# Designing a minibinder against the ACT domain-containing protein YszB

Target sequence, from the UPF0735 protein YszB: MKEETFYLVREDVLPDAMRKTLEVKKLLDRKKADSVADAVQKVDLSRSAFYKYRDAVFPFYTMVKEQIITLFFHLEDRSGALSQLLQAVADSGSNVLSIHQTIPLQGRANVTLSISTSAMEEDIHTLMNKLRKFDFVEKVEILGSGA

Starting binder, 94 residues: NRVELTPRLNLRLTGSVAEEKRTLDRIRDELIEEMRRRARAKGFTEEQIERIVNSIRQVFDFIFRQVKKRKRENPGGPVYISKRLIFTYEEPSQ

The predicted pose of the binder on its target:
């Protein structure tokens, strides 16, 4: 089975249909169009051409950027709390990359997770709000992504 | 007074779900035994050690659930695990 190969190409040499495909993606991402049909009409592109190139042409930044976020938690020292926390993070579609745990032996646990959000089905703030709703979660913070 | 164990898991899992559970259970039990030894040498109580052990078990329960999920999603392919685990426990000075 053949692996797909991608190349870097300057925008000014792309065929018009490929450039318009990227513009349609931009309109949809920025919510400047309500549907594919609306977006393709705005740039004078056929729907068939859009679907032909949709999965073949990408902005360069999409291919090289991953978002890694570090989350910090204060948890109650309760049976199953860590397991429930890890499951909720994984269920969001994020990929847990590392787990660092320090448990203060006086009834509280500190957990630091590094996660990849590139495949995440919801935004990070929605996830954090879900996590704050657990009665064993006393604090959730974003510490940043290595900067 | 503190105790720390920082294993790194780099595993290529190609067996059945049952074989992968046995592999993960063996690794977990080795880590637990080492952590018990270190914690006892540092003077942690058995109650404190059981909290440490339970924490390690919960992490491995999660890892195994992720292995099962990935095997269902790609039954013919290997499952790769690359995770850094940091278990750090601290008590007040005596």

The site on the target combines a helical face (Ala81 to Ala90, preceded by Gly80), a strand (Asn95 to Thr102) and a loop carrying Ile103 and Pro104. The binder meets it with its second helix and second strand. All structures and binding effects here are computed estimates that await experimental testing.

Each round is compared with the reference, the best design so far, beginning with the starting binder. Changes are always in the binder.

## 1. Positions 51 and 89

Serine in place of Arg51 and lysine in place of Tyr89 give a large predicted gain, and this becomes the reference.

On the binder's second helix, position 51 trades a salt bridge with target Asp77 for packing against Pro104. Lys89 rests on target Ile103, as the tyrosine did. The binder's strand gains contacts: Arg84 forms a backbone hydrogen bond with target Leu97 and touches Ser98, while Phe87 meets target Gln101. The strands may sit together better, though neither change can be credited alone.

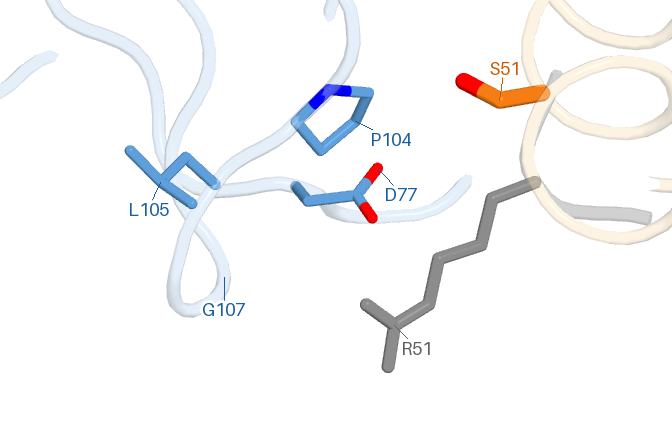
Serine in place of Arg51 near target Asp77 and Pro104, with the old side chain gray, the new one orange and target residues blue. Throughout, dashed lines are the polar contacts of just the one model drawn; a bond that most other predictions lack is treated as absent in the text.

## 2. Positions 23, 76 and 90

Aspartate in place of both Thr23 and Gly76, with proline in place of Glu90, leaves predicted binding essentially unchanged. The reference stays.

Positions 23 and 76 make no lasting contact before or after. Pro90, on the binder's strand, newly touches target Thr102, Ile103 and Leu105, without evident benefit.

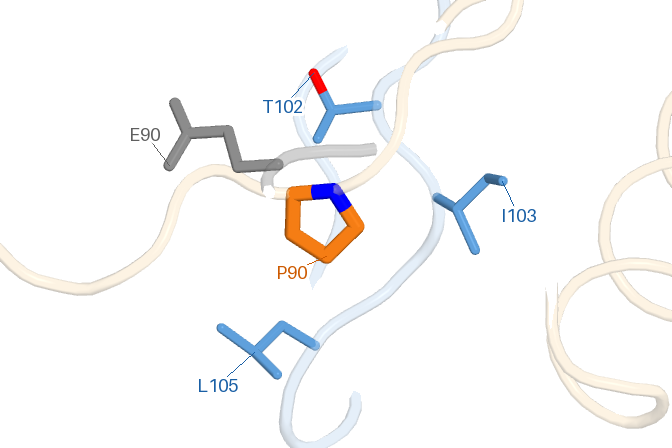
Proline in place of Glu90, with target Thr102, Ile103 and Leu105.

## 3. Positions 52, 64 and 65

With valine in place of Ile52, tryptophan in place of Phe64 and asparagine in place of Arg65, the design is superior by the score and becomes the reference.

The contacts do not explain the gain. Val52 only grazes target Ile103, which isoleucine packed against, and position 64 remains off the interface. Arg65 hydrogen-bonded to target Ser83 and Gln87, whereas Asn65 just brushes Gln87.

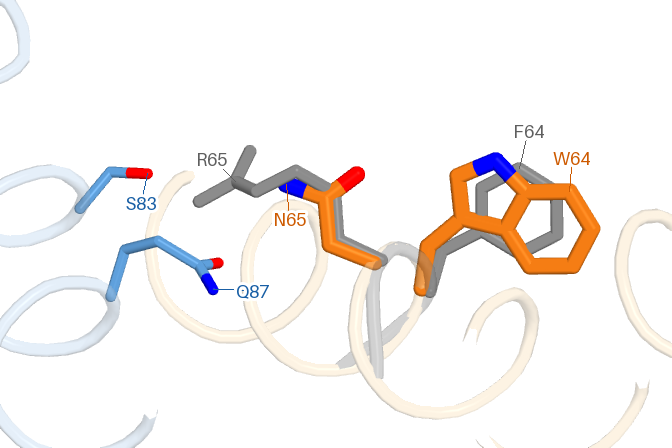
Asparagine in place of Arg65 and tryptophan in place of Phe64, with target Ser83 and Gln87.

## 4. Positions 65, 85 and 86

Arginine in place of Asn65, lysine in place of Leu85 and valine in place of Ile86 bring a large predicted loss and are dropped.

No reliable binding arrangement emerges. In the reference, Leu85 lies against target Ile99, while Ile86 pairs its backbone with Ile99 and Gln101 and contacts His100. Earlier designs tolerated Arg65, so the strand changes are likelier culprits, particularly a charge beside hydrophobic Ile99.

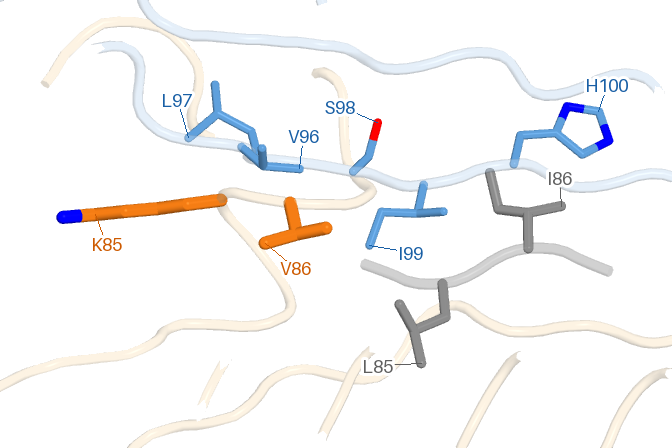
Valine in place of Ile86 and lysine in place of Leu85, overlaid on the earlier design's pose, with target Val96 to His100.

## 5. Positions 58 and 84

Predicted binding is much weaker with histidine in place of Gln58 and valine in place of Arg84, and neither is kept.

The complex cannot be modelled with confidence. Gln58 normally hydrogen-bonds to the backbone of target Ala81, Leu82 and Ser83, where a helix begins and amide groups lack partners. A histidine ring may not reproduce that fit. Valine could also disturb the pairing of position 84 with target Leu97 and Ile99.

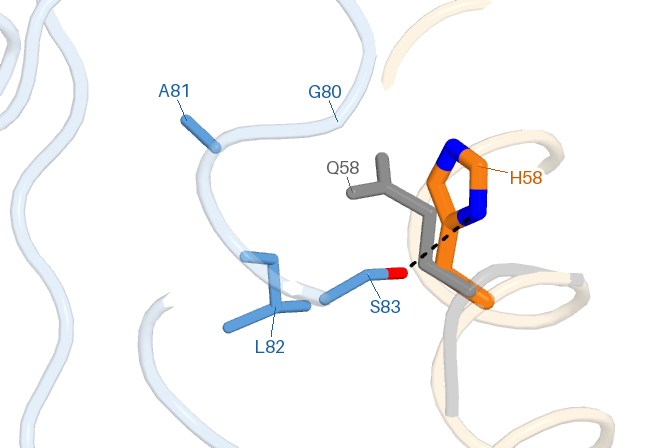
Histidine in place of Gln58, with target Gly80 to Ser83.

## 6. Positions 55, 58 and 85

Tryptophan in place of Ser55, threonine in place of Gln58 and glutamate in place of Leu85 underperform by a wide margin in silico. The reference holds.

The binder's placement is again uncertain. Tryptophan may crowd target Gln101, serine's hydrogen-bond partner, threonine is probably too short to stand in for glutamine, and glutamate brings charge toward target Ile99.

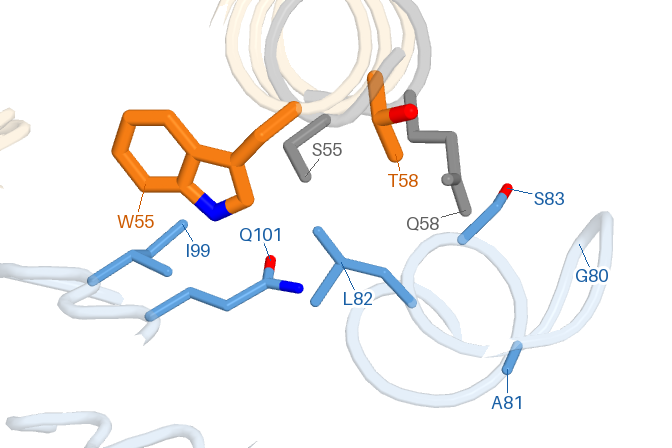
Threonine in place of Gln58 and tryptophan in place of Ser55, with target Gly80 to Ser83, Ile99 and Gln101.

## 7. Positions 86 and 87

Methionine in place of Ile86 and leucine in place of Phe87 are inferior by the score and are not retained.

Met86 keeps the backbone pairing and the contact with target His100. Leu87, however, only skims target Gln101 and Ile103, where the aromatic ring had lain against Gln101. Reduced packing, or methionine's lower preference for strands, could account for the loss.

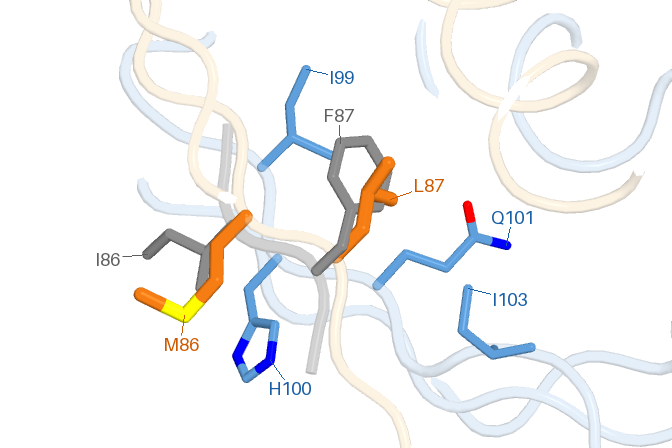
Methionine in place of Ile86 and leucine in place of Phe87, with target Ile99, His100, Gln101 and Ile103.

## 8. Positions 2, 61 and 88

A large predicted loss follows from glutamine in place of Arg2, asparagine in place of Asp61 and leucine in place of Thr88. All are discarded.

Thr88 packs against and hydrogen-bonds to target His100, and pairs its backbone with Gln101 and Ile103. Leucine, which has no hydroxyl, only rests on Ile103. This seems the likeliest cause, since position 2 loses just a faint touch on target His100 and position 61 has no stable contact.

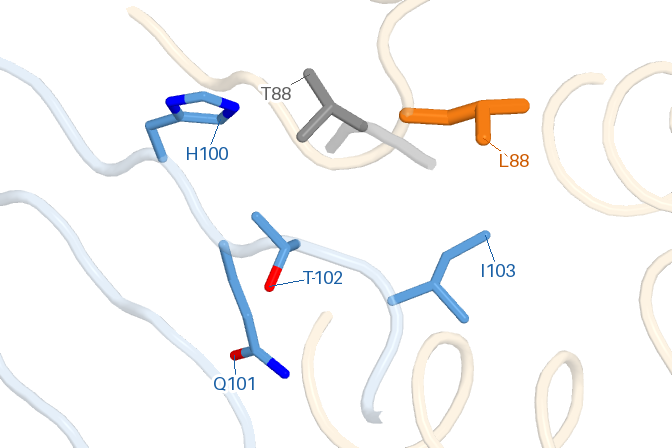
Leucine in place of Thr88, with target His100 to Ile103.

## 9. Positions 66, 85 and 87

The design with glutamate in place of Gln66, methionine in place of Leu85 and asparagine in place of Phe87 is far inferior by the score and is set aside.

It has no dependable pose. Gln66 scarcely reached target Ala90, but Leu85 and Phe87 lay against target Ile99 and Gln101. Altering both may undermine the strand, especially as asparagine is small and favors strands poorly.

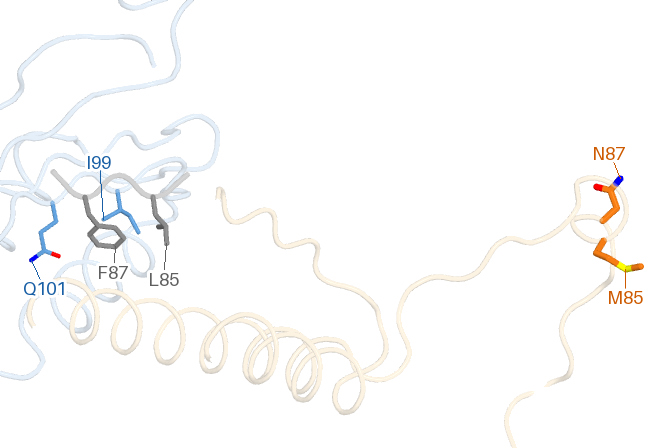
Methionine in place of Leu85 and asparagine in place of Phe87, overlaid on the earlier design's pose, with target Ile99 and Gln101.

## 10. Positions 59, 66 and 85

Phenylalanine in place of Val59, tyrosine in place of Gln66 and tryptophan in place of Leu85 make predicted binding much weaker. The reference is unchanged.

The prediction settles on no convincing complex. Binder Val59 and Leu85 both contact target Ile99, from helix and strand respectively, so two large rings plausibly overfill that space.

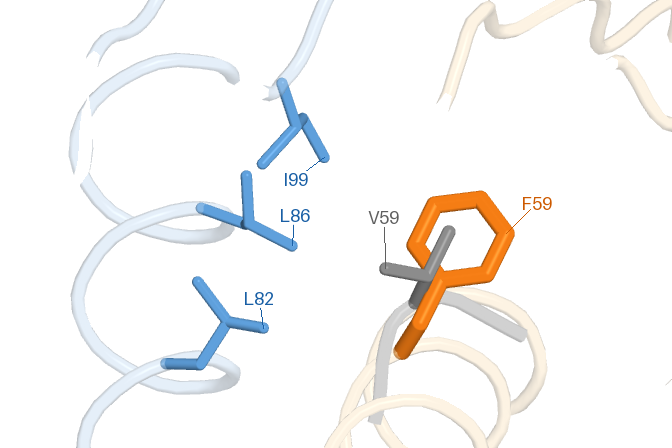
Phenylalanine in place of Val59, with target Leu82, Leu86 and Ile99.

## 11. Positions 2, 51 and 82

Glutamine in place of Arg2, leucine in place of Ser51 and lysine in place of Ser82 come out about level by the score and are not adopted.

Leu51 packs on target Ile103 instead of Pro104, and Lys82 stays in marginal contact with target Val96 and Leu97. Gln2 appears tolerated, which points to the other two changes in round 8.

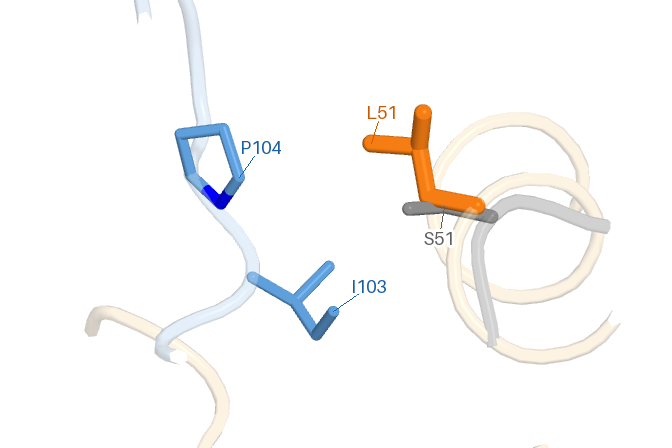
Leucine in place of Ser51, with target Ile103 and Pro104.

## 12. Positions 58, 59 and 65

Isoleucine in place of Gln58, alanine in place of Val59 and methionine in place of Asn65 produce a large predicted loss, so the reference stands.

Ile58 still touches target Leu82 and Ser83, but its side chain cannot hydrogen-bond to their backbone. Ala59 hardly reaches target Ile99. New packing between Met65 and target Gln87 apparently fails to compensate.

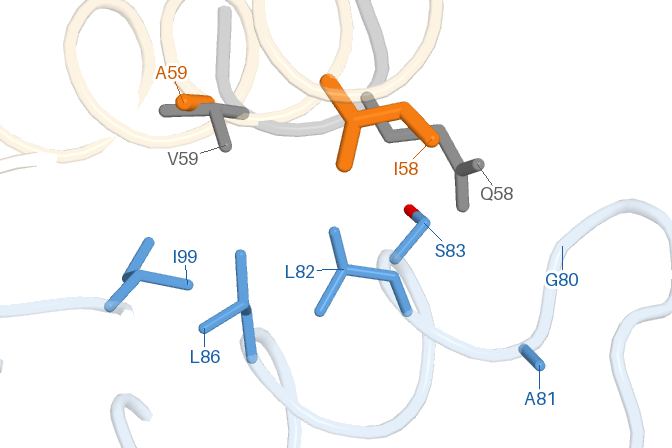
Isoleucine in place of Gln58 and alanine in place of Val59, with target Gly80 to Ser83, Leu86 and Ile99.

## 13. Positions 52, 62 and 84

With alanine in place of both Val52 and Arg84, and leucine in place of Phe62, the design underperforms in silico and is dropped.

Phe62 spans target Leu86, Gln87 and Ala90, while leucine reaches Leu86 and Val96, perhaps covering the helix less well. Ala52 still just grazes target Ile103. Ala84 preserves the backbone bonds to target Leu97 and Ile99, which need no long side chain.

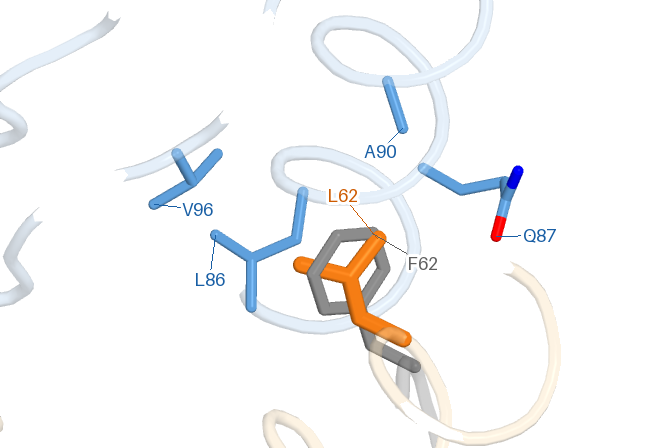
Leucine in place of Phe62, with target Leu86, Gln87, Ala90 and Val96.

## 14. Positions 58 and 89

Threonine in place of Gln58 and leucine in place of Lys89 are far inferior by the score. Neither carries forward.

Leu89 maintains the packing on target Ile103. Thr58 touches target Leu82 and Ser83 but loses Gly80 and all of glutamine's hydrogen bonds, suggesting that a polar group needs sufficient reach here.

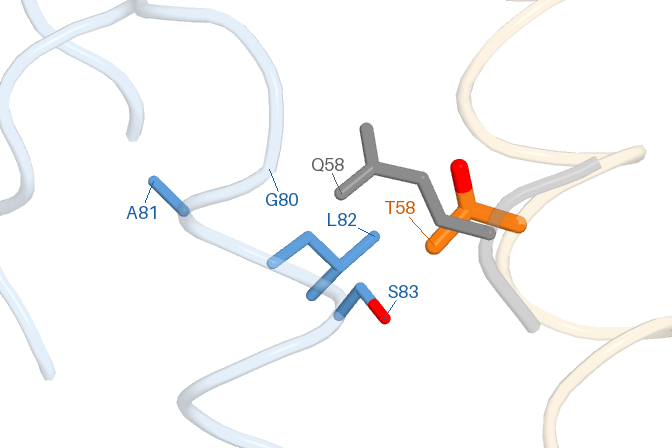
Threonine in place of Gln58, with target Gly80 to Ser83.

## 15. Positions 44, 83 and 86

Predicted binding is far weaker with tyrosine in place of Phe44, asparagine in place of Lys83 and leucine in place of Ile86. The reference remains.

Asn83 keeps a hydrogen bond to the backbone of target Val96 but loses one to Asn95. Tyr44, in a binder loop, still meets target Ile103, and Leu86 retains isoleucine's contacts. These small differences leave the size of the loss unexplained.

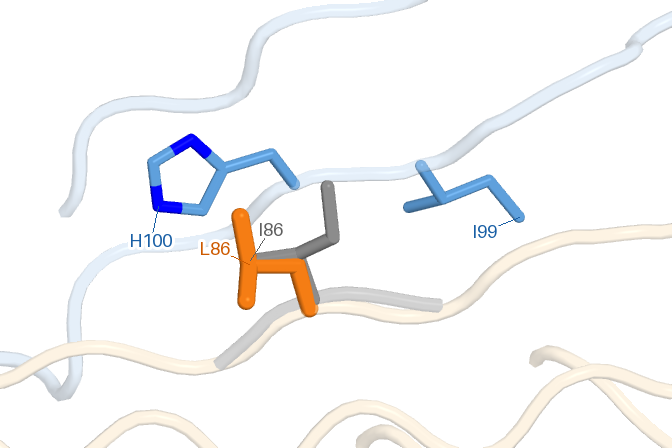
Leucine in place of Ile86, with target Ile99 and His100.

## 16. Positions 61, 86 and 89

Glutamine in place of Asp61, threonine in place of Ile86 and valine in place of Lys89 underperform heavily in silico and are discarded.

Gln61 brushes target Ser83, and Thr86 holds the backbone pairing. Val89 almost loses target Ile103, binder Phe44 leaves it altogether, and binder Thr88 no longer hydrogen-bonds to target His100. This end of the interface seems to loosen.

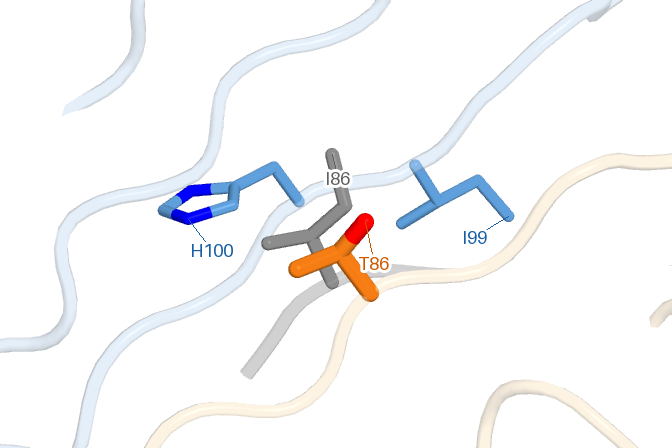
Threonine in place of Ile86, with target Ile99 and His100.

## 17. Positions 48, 58 and 62

Valine in place of Gln48, methionine in place of Gln58 and histidine in place of Phe62 result in a large predicted loss and are not kept.

Val48 preserves contact with target Ile103. Met58 matches glutamine's packing without its hydrogen bonds, suggesting that length alone is insufficient. The smaller, more polar His62 touches only target Leu86, giving up Gln87 and Ala90.

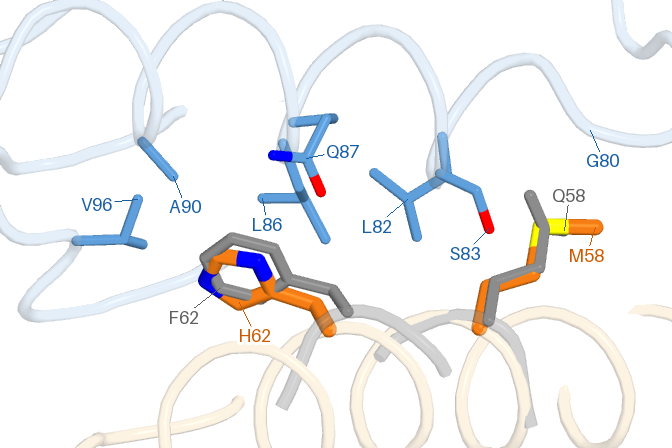
Methionine in place of Gln58 and histidine in place of Phe62, with target Gly80, Leu82, Ser83, Leu86, Gln87 and Ala90.

## 18. Positions 7, 66 and 91

With alanine in place of Pro7, glutamate in place of Gln66 and arginine in place of Glu91, the design outperforms the reference in silico and replaces it.

Positions 7 and 91 make no persistent contact. Position 66 shifts its light touch from target Ala90 to Asn95, and binder Phe62 adds target Val96. That last contact also appears in losing designs, so the gain has no clear explanation. Glu66 now looks an unlikely cause of the loss in round 9.

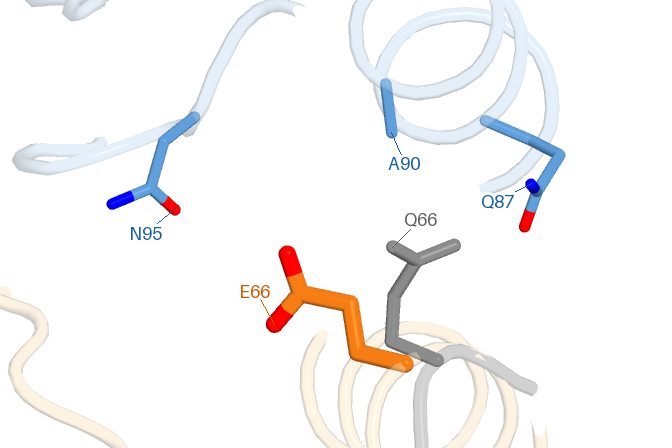
Glutamate in place of Gln66, with target Gln87, Ala90 and Asn95.

## The final design and what the target favors

The best design carries the changes from rounds 1, 3 and 18. It is far superior to the start by the score, with a confidently predicted interface.

Final sequence: NRVELTARLNLRLTGSVAEEKRTLDRIRDELIEEMRRRARAKGFTEEQIESVVNSIRQVFDFIWNEVKKRKRENPGGPVYISKRLIFTKERPSQ

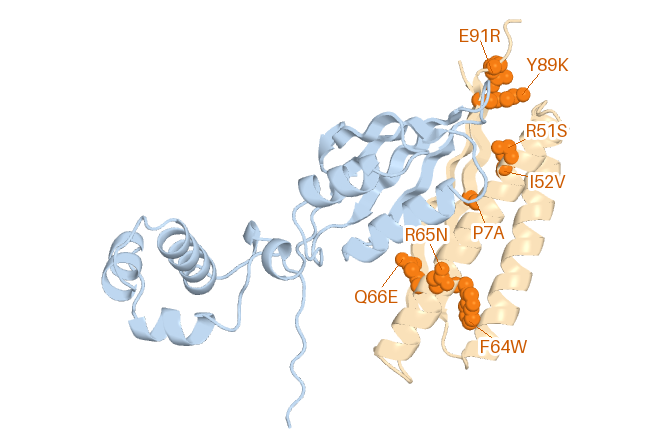
The final complex, with the target pale blue, the binder pale orange and side chains that differ from the start as orange spheres.

The predictions favor a binder strand paired with target residues 97 to 103 through the backbones of binder residues 84, 86 and 88. They prefer hydrophobic Leu85 against target Ile99, branched Ile86 against His100, aromatic Phe87 against Gln101, and Thr88 with its hydroxyl available to His100. Every variant altering binder Leu85 loses a reliable pose, and every variant altering Ile86 fares worse, although changes always come in groups.

On the binder's helix, the predictions favor glutamine at 58, long and polar enough to bond to the backbone at the start of the target helix. They also favor small, polar Ser55 beside target Gln101, compact Val59 on Ile99, and a broad hydrophobic ring at 62 covering target Leu86, Gln87, Ala90 and Val96. Binder Phe44, Gln48 and Lys89 surround target Ile103, while position 51 accepts serine or leucine and needs no salt bridge.

The changes to avoid, by these predictions, are charge or extra bulk beside target Ile99, smaller side chains at binder positions 62 and 87, and any that give up the hydrogen bonds of Gln58 or Thr88.